# Side chains at the interface of a minibinder and Thioredoxin-like 3-3

The target is Thioredoxin-like 3-3 from flowering plants (Mesangiospermae), or possibly one domain of it. The site lies mainly on a helix near the end of the chain, where arginines and an aspartate sit beside a hydrophobic patch of tryptophan and leucine.

Target sequence: MEEGEAKKTGLEGTGLSLPGSSHGNLRSAGSDQQLKQMLDSLKSSKSPAVINYGASWCRVCSQILPPFCRFSNEFKNLTFIYADIDECPETTQNIRYTPTFHFYRDGEKVDEMLGTGEERLHDRLWLHS

Starting minibinder, 63 residues long: MKKLLKRVVIEKNGAIYILEIFQDGDMYYLYVISSKGRKSFDTDPYEKMLEMLKALIEKRLNQ

In silico complex, binder last:
Amino acid sequence: MEEGEAKKTGLEGTGLSLPGSSHGNLRSAGSDQQLKQMLDSLKSSKSPAVINYGASWCRVCSQILPPFCRFSNEFKNLTFIYADIDECPETTQNIRYTPTFHFYRDGEKVDEMLGTGEERLHDRLWLHS
Amino acid sequence: MKKLLKRVVIEKNGAIYILEIFQDGDMYYLYVISSKGRKSFDTDPYEKMLEMLKALIEKRLNQ
């Protein structure tokens, strides 16, 4: 029998918990398996999405995460995903900068935003919403 | 110092939009200016900026 350990959310060390009714369609991946499943789901469902690749040691990643969660309430048609690159090392091996935002549409990555910026992120979300 | 590369003025659904592309070094900046304010988008290379401009005009400004 496999050990009964609580699954990691990928938010450990960020100081953020995902409030229930105060965010929209937002998920977090704490392992490569979780992230791969989310990416596969986006490809099959073709749901438009934004993925925030960050790390707990990255201060600007932690600073942009609360606005990211807040924007999930504003852009309800998008699936919001947070993934910690250290907890998802295989799946995120090509992420060279944190934070990095990937935008998906029709099962394909259609845009990338490198770095932080609340207004930058909001405008980019508007573009893809 | 940003250099203006392109300016387009369009009207959609009764609203006027001024779309400007600037270059600053290796980066390109698109500004979307309307009565509701200004939005900005940065990317490289220029070909990607043109794709973004086309998509914005065709899809976002018609909504």
């Amino acid at each position: 029998m496999e050990e009964g350990e609580a699954k990691k959310t990928g938010l450990e060390g960020t100081g953020l918990s995902l409030p229930g009714s105060s965010h929209g369609n937002l998920r977090s991946a704490g392992s490569d398996q979780q992230l791969k499943q989310m990416l596969d789901s986006l490809k099959s469902s073709k749901s438009p999405a934004v993925i925030n690749y960050g790390a707990s040691w990255c201060r600007v990643c932690s600073q942009i995460l609360p606005p990211f969660c807040r924007f999930s309430n504003e852009f309800k048609n998008l699936t919001f995903i947070y993934a910690d690159i250290d907890e998802c090392p295989e799946t995120t091996q090509n992420i060279r900068y944190t934070p990095t935002f990937h935008f998906y549409r029709d099962g394909e990555k259609v845009d990338e935003m490198l770095g932080t910026g609340e207004e930058r992120l909001h405008d980019r979300l508007w573009l893809h919403s | 110092m940003k250099k203006l590369l392109k300016r387009v003025v369009i009207e959609k659904n009764g609203a006027i939009y001024i779309l400007e592309i600037f270059q600053d070094g290796d980066m390109y900046y698109l500004y979307v200016i309307s009565s509701k304010g200004r939005k900005s988008f940065d990317t490289d290379p220029y070909e990607k900026m043109l794709e973004m401009l086309k998509a914005l005009i065709e899809k976002r400004l018609n909504q």

All structures and binding effects described here are computed predictions, and none has been measured.

The binder meets the site with its fourth strand and its helix. Each variant makes one replacement in the best design so far and is compared with that design.

## The binder's helix and the neighbouring strand

What happens when Met52Gln puts an amide on the binder's helix? The variant comes out far behind in the prediction. Met52 rests against the target's Leu127, whereas with glutamine the binder cannot be placed reliably. The two side chains are similar in size, so the cost may lie in bringing a polar group to a hydrophobic surface.

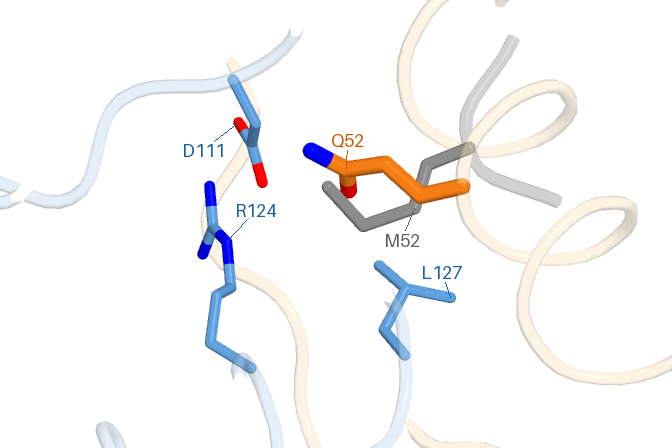
Met52Gln laid onto the earlier design's pose, with the old side chain gray, the new one orange and the target's Asp111, Arg124 and Leu127 blue. Here and below, any dashes link polar atoms that lie close in one sampled model; the text counts only contacts that most of the models share.

How does Leu61Asp fare, near the end of the same helix? It brings a large predicted loss. Leu61 only grazes the target's Trp126, so its contacts do not explain why the variant has no dependable pose. Aspartate, a poor helix former, may disturb the binder's own fold.

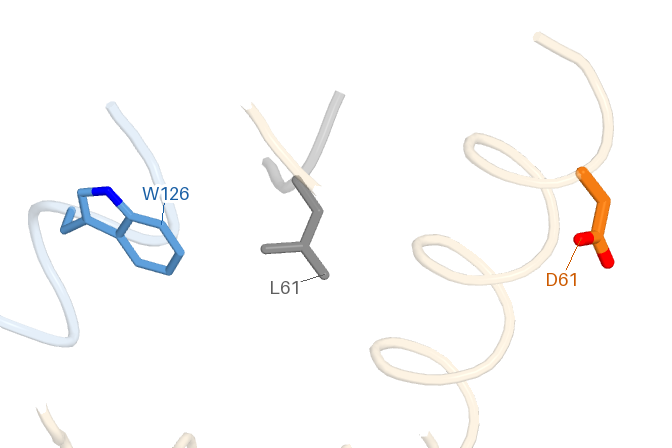
Leu61Asp laid onto the earlier design's pose, with the target's Trp126.

What does Asp42Trp do on the binder's strand? The modelled interface deteriorates sharply. Asp42 forms salt bridges with the target's Arg120 and Arg124, and its backbone hydrogen-bonds to Arg124. Tryptophan has no negative charge to offer these arginines, which probably explains why no convincing complex emerges.

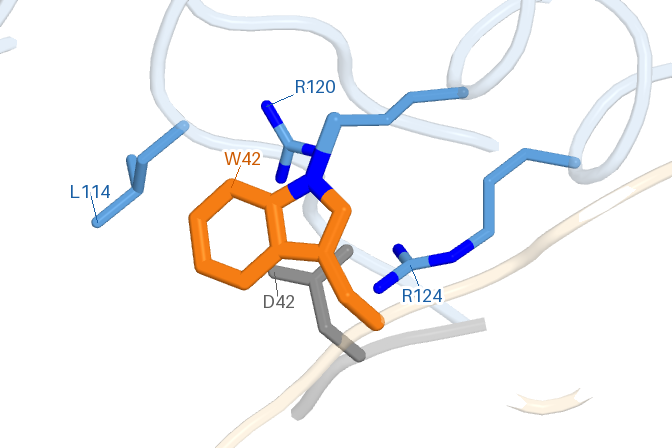
Asp42Trp with the target's Leu114, Arg120 and Arg124.

And if Leu56Val shortens a side chain on the binder's helix? The result is a large predicted gain, and this variant replaces the start as the best design so far. Leucine lies against the target's Trp126 and Leu127, while valine keeps only Trp126. The contacts alone do not account for the gain, but a smaller side chain may let the helix settle more comfortably.

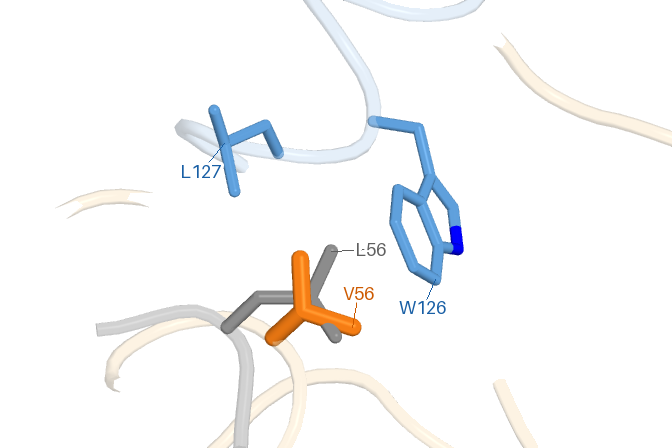
Leu56Val with the target's Trp126 and Leu127.

## The strand along the target's helix

With Val56 in place, what follows from Ser40Asp? The prediction puts it far behind. The binder's Ser40 hydrogen-bonds through its backbone to the target's Asp123. Aspartate could in principle do the same, but the variant's placement becomes uncertain, plausibly because the two carboxylates repel.

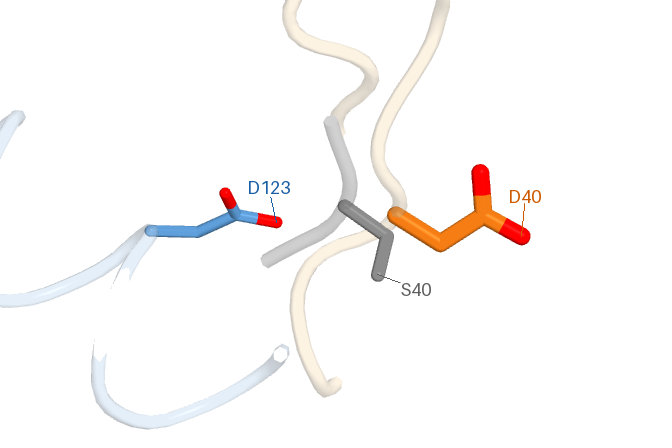
Ser40Asp with the target's Asp123.

How does the binder respond to Asp42Tyr? The predicted loss is large. Where aspartate pairs with the target's Arg120 and Arg124, tyrosine yields no trustworthy arrangement. Both aromatic replacements here remove a charge and add bulk, and either change could contribute.

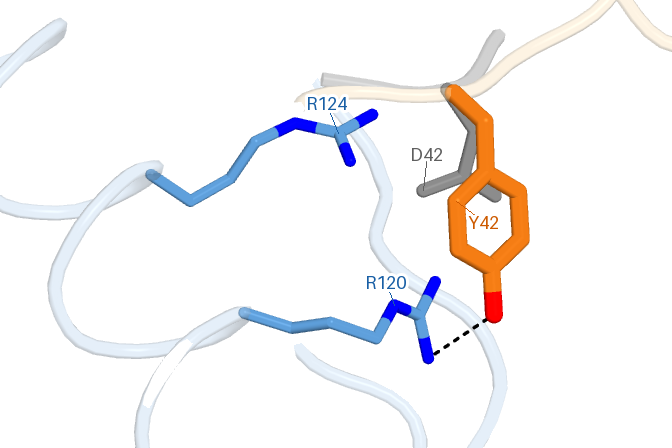
Asp42Tyr with the target's Arg120 and Arg124.

What about exchanging one ring for another with Phe41His? The modelled interface deteriorates badly. The binder's Phe41 nestles among the target's Asp123, Arg124, Trp126 and Leu127, and with histidine the docking is unresolved. A smaller, more polar ring probably fills this central spot poorly.

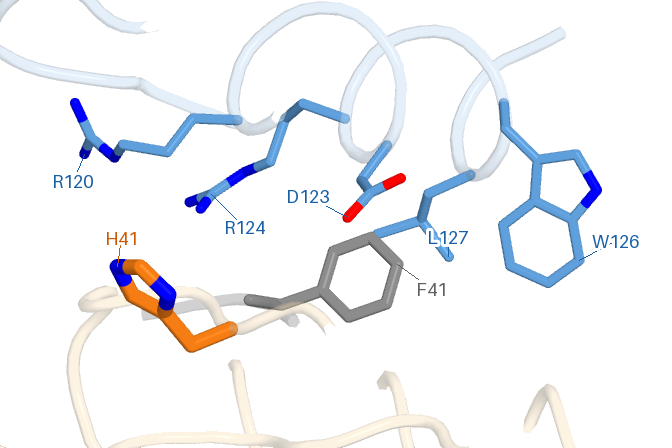
Phe41His laid onto the earlier design's pose, with the target's Arg120, Asp123, Arg124, Trp126 and Leu127.

## The helix facing the end of the target's chain

Where does Arg60Ile leave the binder? It comes out ahead in the prediction and is carried forward with Val56. Arg60 hydrogen-bonds to the target's Ser129 and the backbone of Trp126, and leans on Trp126 and Leu127. Isoleucine merely brushes Trp126, but its neighbours gain contacts: the binder's Val56 reaches Leu127, and its Lys59 lies against Trp126 and hydrogen-bonds to that residue's backbone. The benefit therefore seems to be indirect.

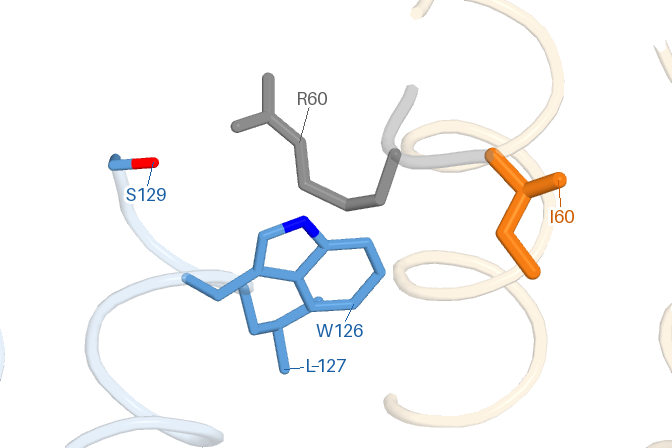
Arg60Ile with the target's Trp126, Leu127 and Ser129.

What comes of adding a charge with Met52Arg? A large loss is predicted. In the best design so far, the binder's Met52 rests on the target's Arg124. Arginine forms a salt bridge with the target's Asp111 and touches Leu127, but also brings its positive charge close to Arg124. Repulsion may outweigh the new bridge, and together with the glutamine result this suggests that the position suits a nonpolar side chain.

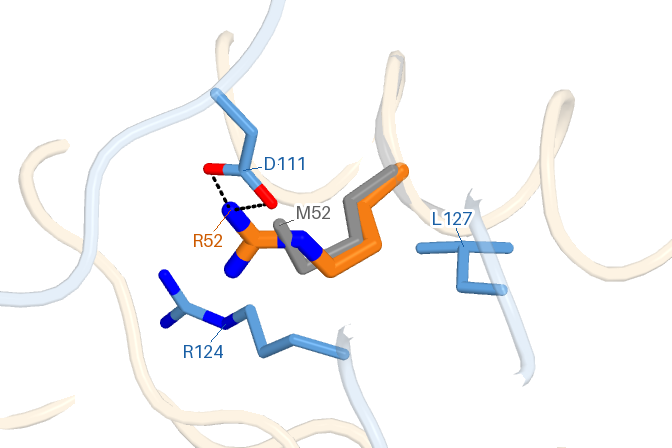
Met52Arg with the target's Asp111, Arg124 and Leu127.

How does an aromatic ring fare on this helix, in Lys59Tyr? It falls far behind in the prediction. Tyrosine still lies against the target's Trp126, but lysine's hydrogen bonds to the backbone of Trp126 and Ser129 and to the Ser129 side chain disappear. The binder's Val56 also loses touch with Leu127. Lysine's flexible chain and amino tip appear to suit this spot in a way the ring does not.

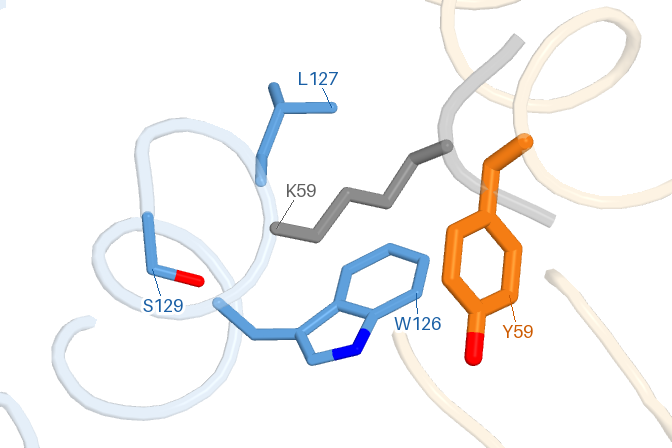
Lys59Tyr with the target's Trp126, Leu127 and Ser129.

## The start of the strand

Does removing a charge with Lys39Met make a difference? The prediction is essentially unchanged, and the binder keeps Lys39. Both side chains lie along the target's Asp123 and Trp126, which suggests that reach matters more here than charge.

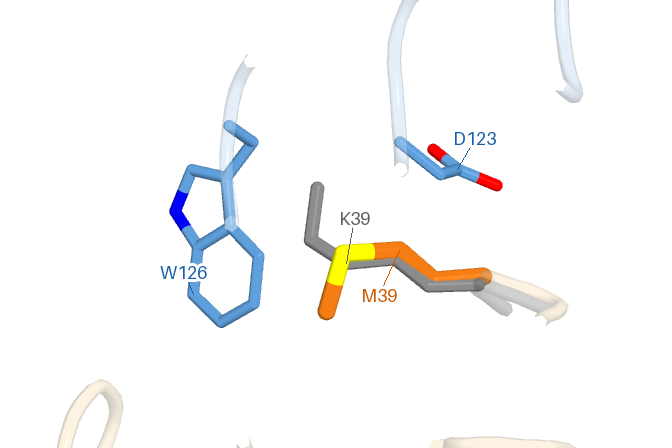
Lys39Met with the target's Asp123 and Trp126.

What if Arg38Glu reverses the charge next door? The variant comes out about level and is not kept. The binder's Arg38 hardly reaches the target's Asp123, and glutamate makes no lasting contact, so there seems to be little to lose.

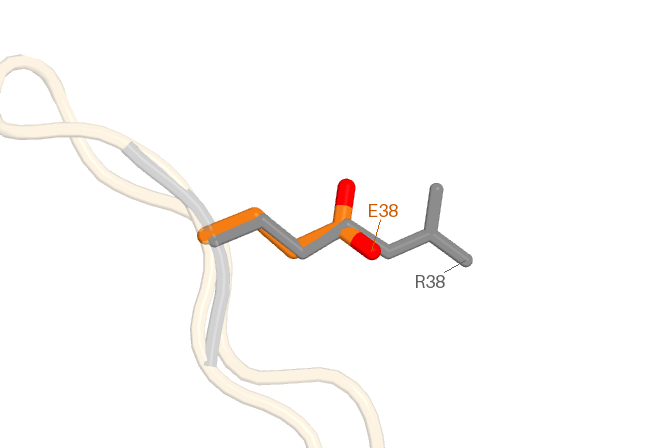
Arg38Glu, with no target residue near enough to be drawn.

And if Arg38Lys preserves that charge? There is no clear predicted gain or loss, so Arg38 stays. Lysine, like arginine, only skims the target's Asp123, consistent with a position at the fringe of the interface.

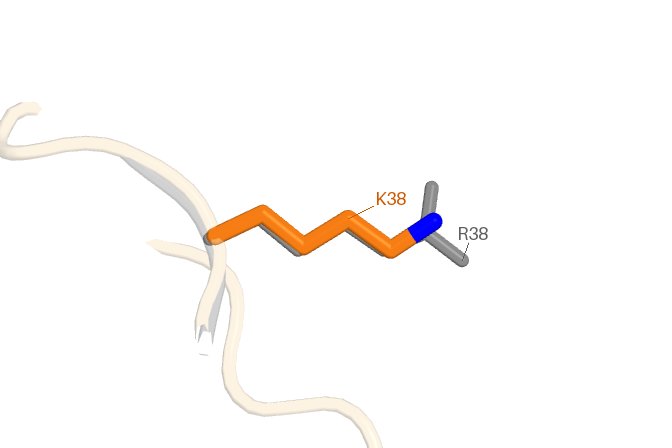
Arg38Lys, with no target residue near enough to be drawn.

What is the effect of Lys39Thr? The modelled interface deteriorates greatly. Threonine retains lysine's contact with the target's Asp123 but loses Trp126. Since methionine is tolerated, the likely problem is that a short, branched side chain cannot span the distance.

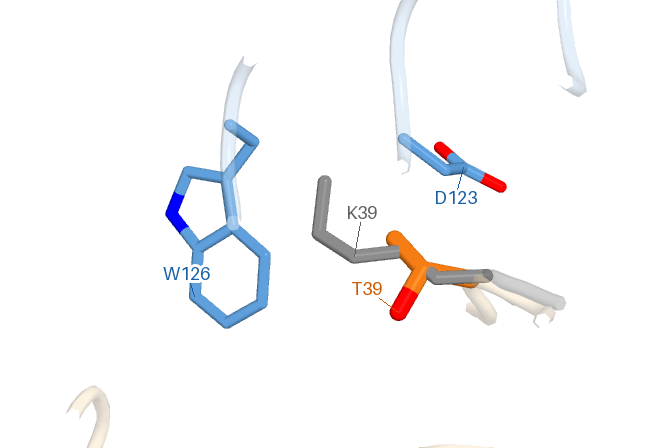
Lys39Thr with the target's Asp123 and Trp126.

## Around the target's tryptophan

What happens when Phe41Asp puts an acid on the binder's strand? It produces a large predicted loss. The ring that covers the target's helix from Asp123 to Leu127 is gone, and no reliable pose remains. As with histidine, lost hydrophobic surface is the probable cause, perhaps compounded by repulsion from Asp123.

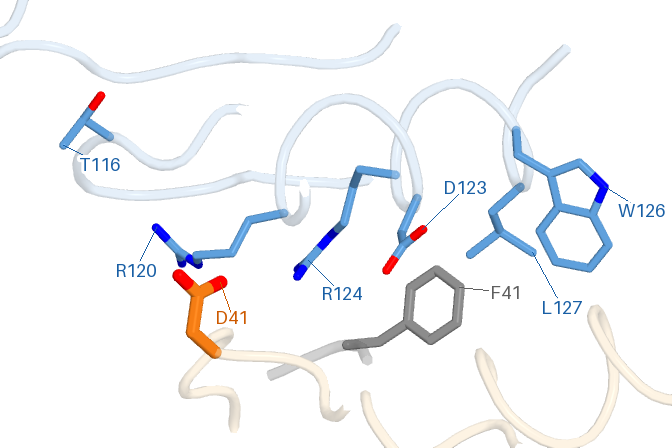
Phe41Asp laid onto the earlier design's pose, with target residues including Asp123, Arg124, Trp126 and Leu127.

How does Val56Ala compare? It finishes roughly even in the prediction, and valine is retained. Alanine scarcely meets the target's Trp126 and Leu127, on which valine rests, but the binder's Ala55 now contacts Leu127. That shift may make up the difference.

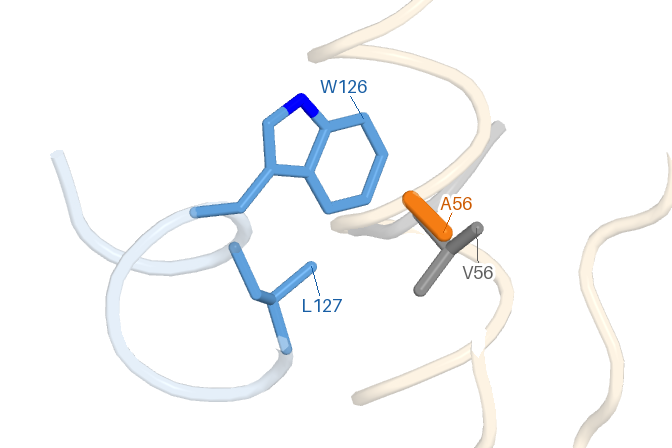
Val56Ala with the target's Trp126 and Leu127.

What does Lys39Arg bring to the binder? The modelled interface holds about steady, and lysine stays. Arginine preserves the contacts with the target's Asp123 and Trp126 and adds a salt bridge to Asp123. The bridge may only repay the cost of drawing charged groups away from water, and length again looks like the main requirement.

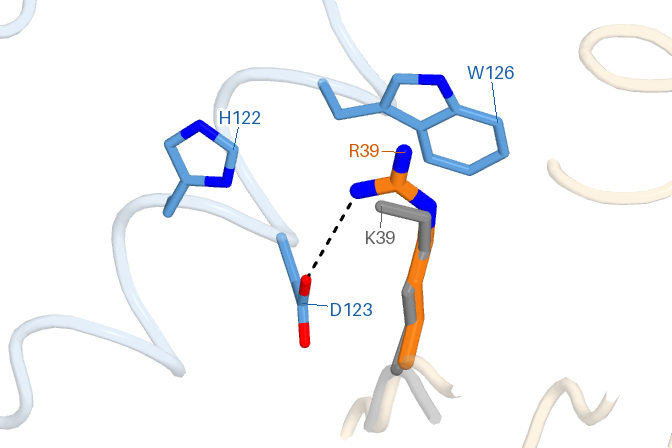
Lys39Arg with the target's His122, Asp123 and Trp126.

## The interface as a whole

The best design overall carries Leu56Val and Arg60Ile. It comes out far ahead of the start in the prediction, and its interface is modelled with confidence.

Final sequence: MKKLLKRVVIEKNGAIYILEIFQDGDMYYLYVISSKGRKSFDTDPYEKMLEMLKAVIEKILNQ

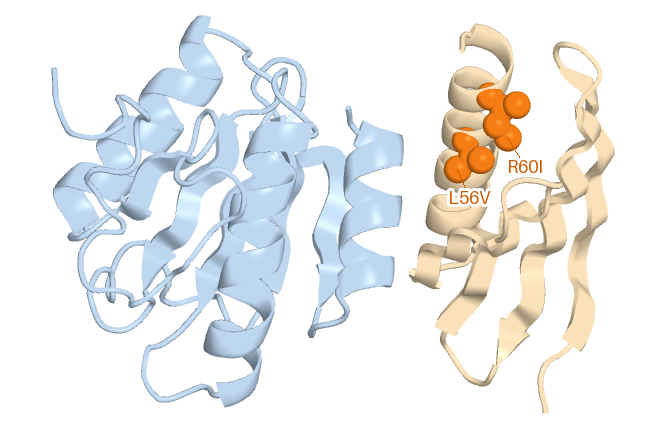
The whole final complex, with the target pale blue, the binder pale orange and the side chains that differ from the start as orange spheres.

What, then, does this target want from a binder? On the strand, the predictions favor a hydrophobic ring at position 41, aspartate at 42 facing the target's Arg120 and Arg124, and serine over aspartate at 40. Position 39 does best with a long side chain, such as lysine, methionine or arginine, that reaches the target's Trp126. Position 38 accepts either charge.

On the binder's helix, they favor nonpolar methionine at 52, a small valine or alanine at 56, and lysine at 59 to hydrogen-bond with the end of the target's chain. Isoleucine is preferred to arginine at 60, apparently because it lets its neighbours engage.

The replacements to avoid, by these predictions, are polar groups at 41 or 52, aromatic rings at 42 or 59, a short side chain at 39, and aspartate at 40 or 61.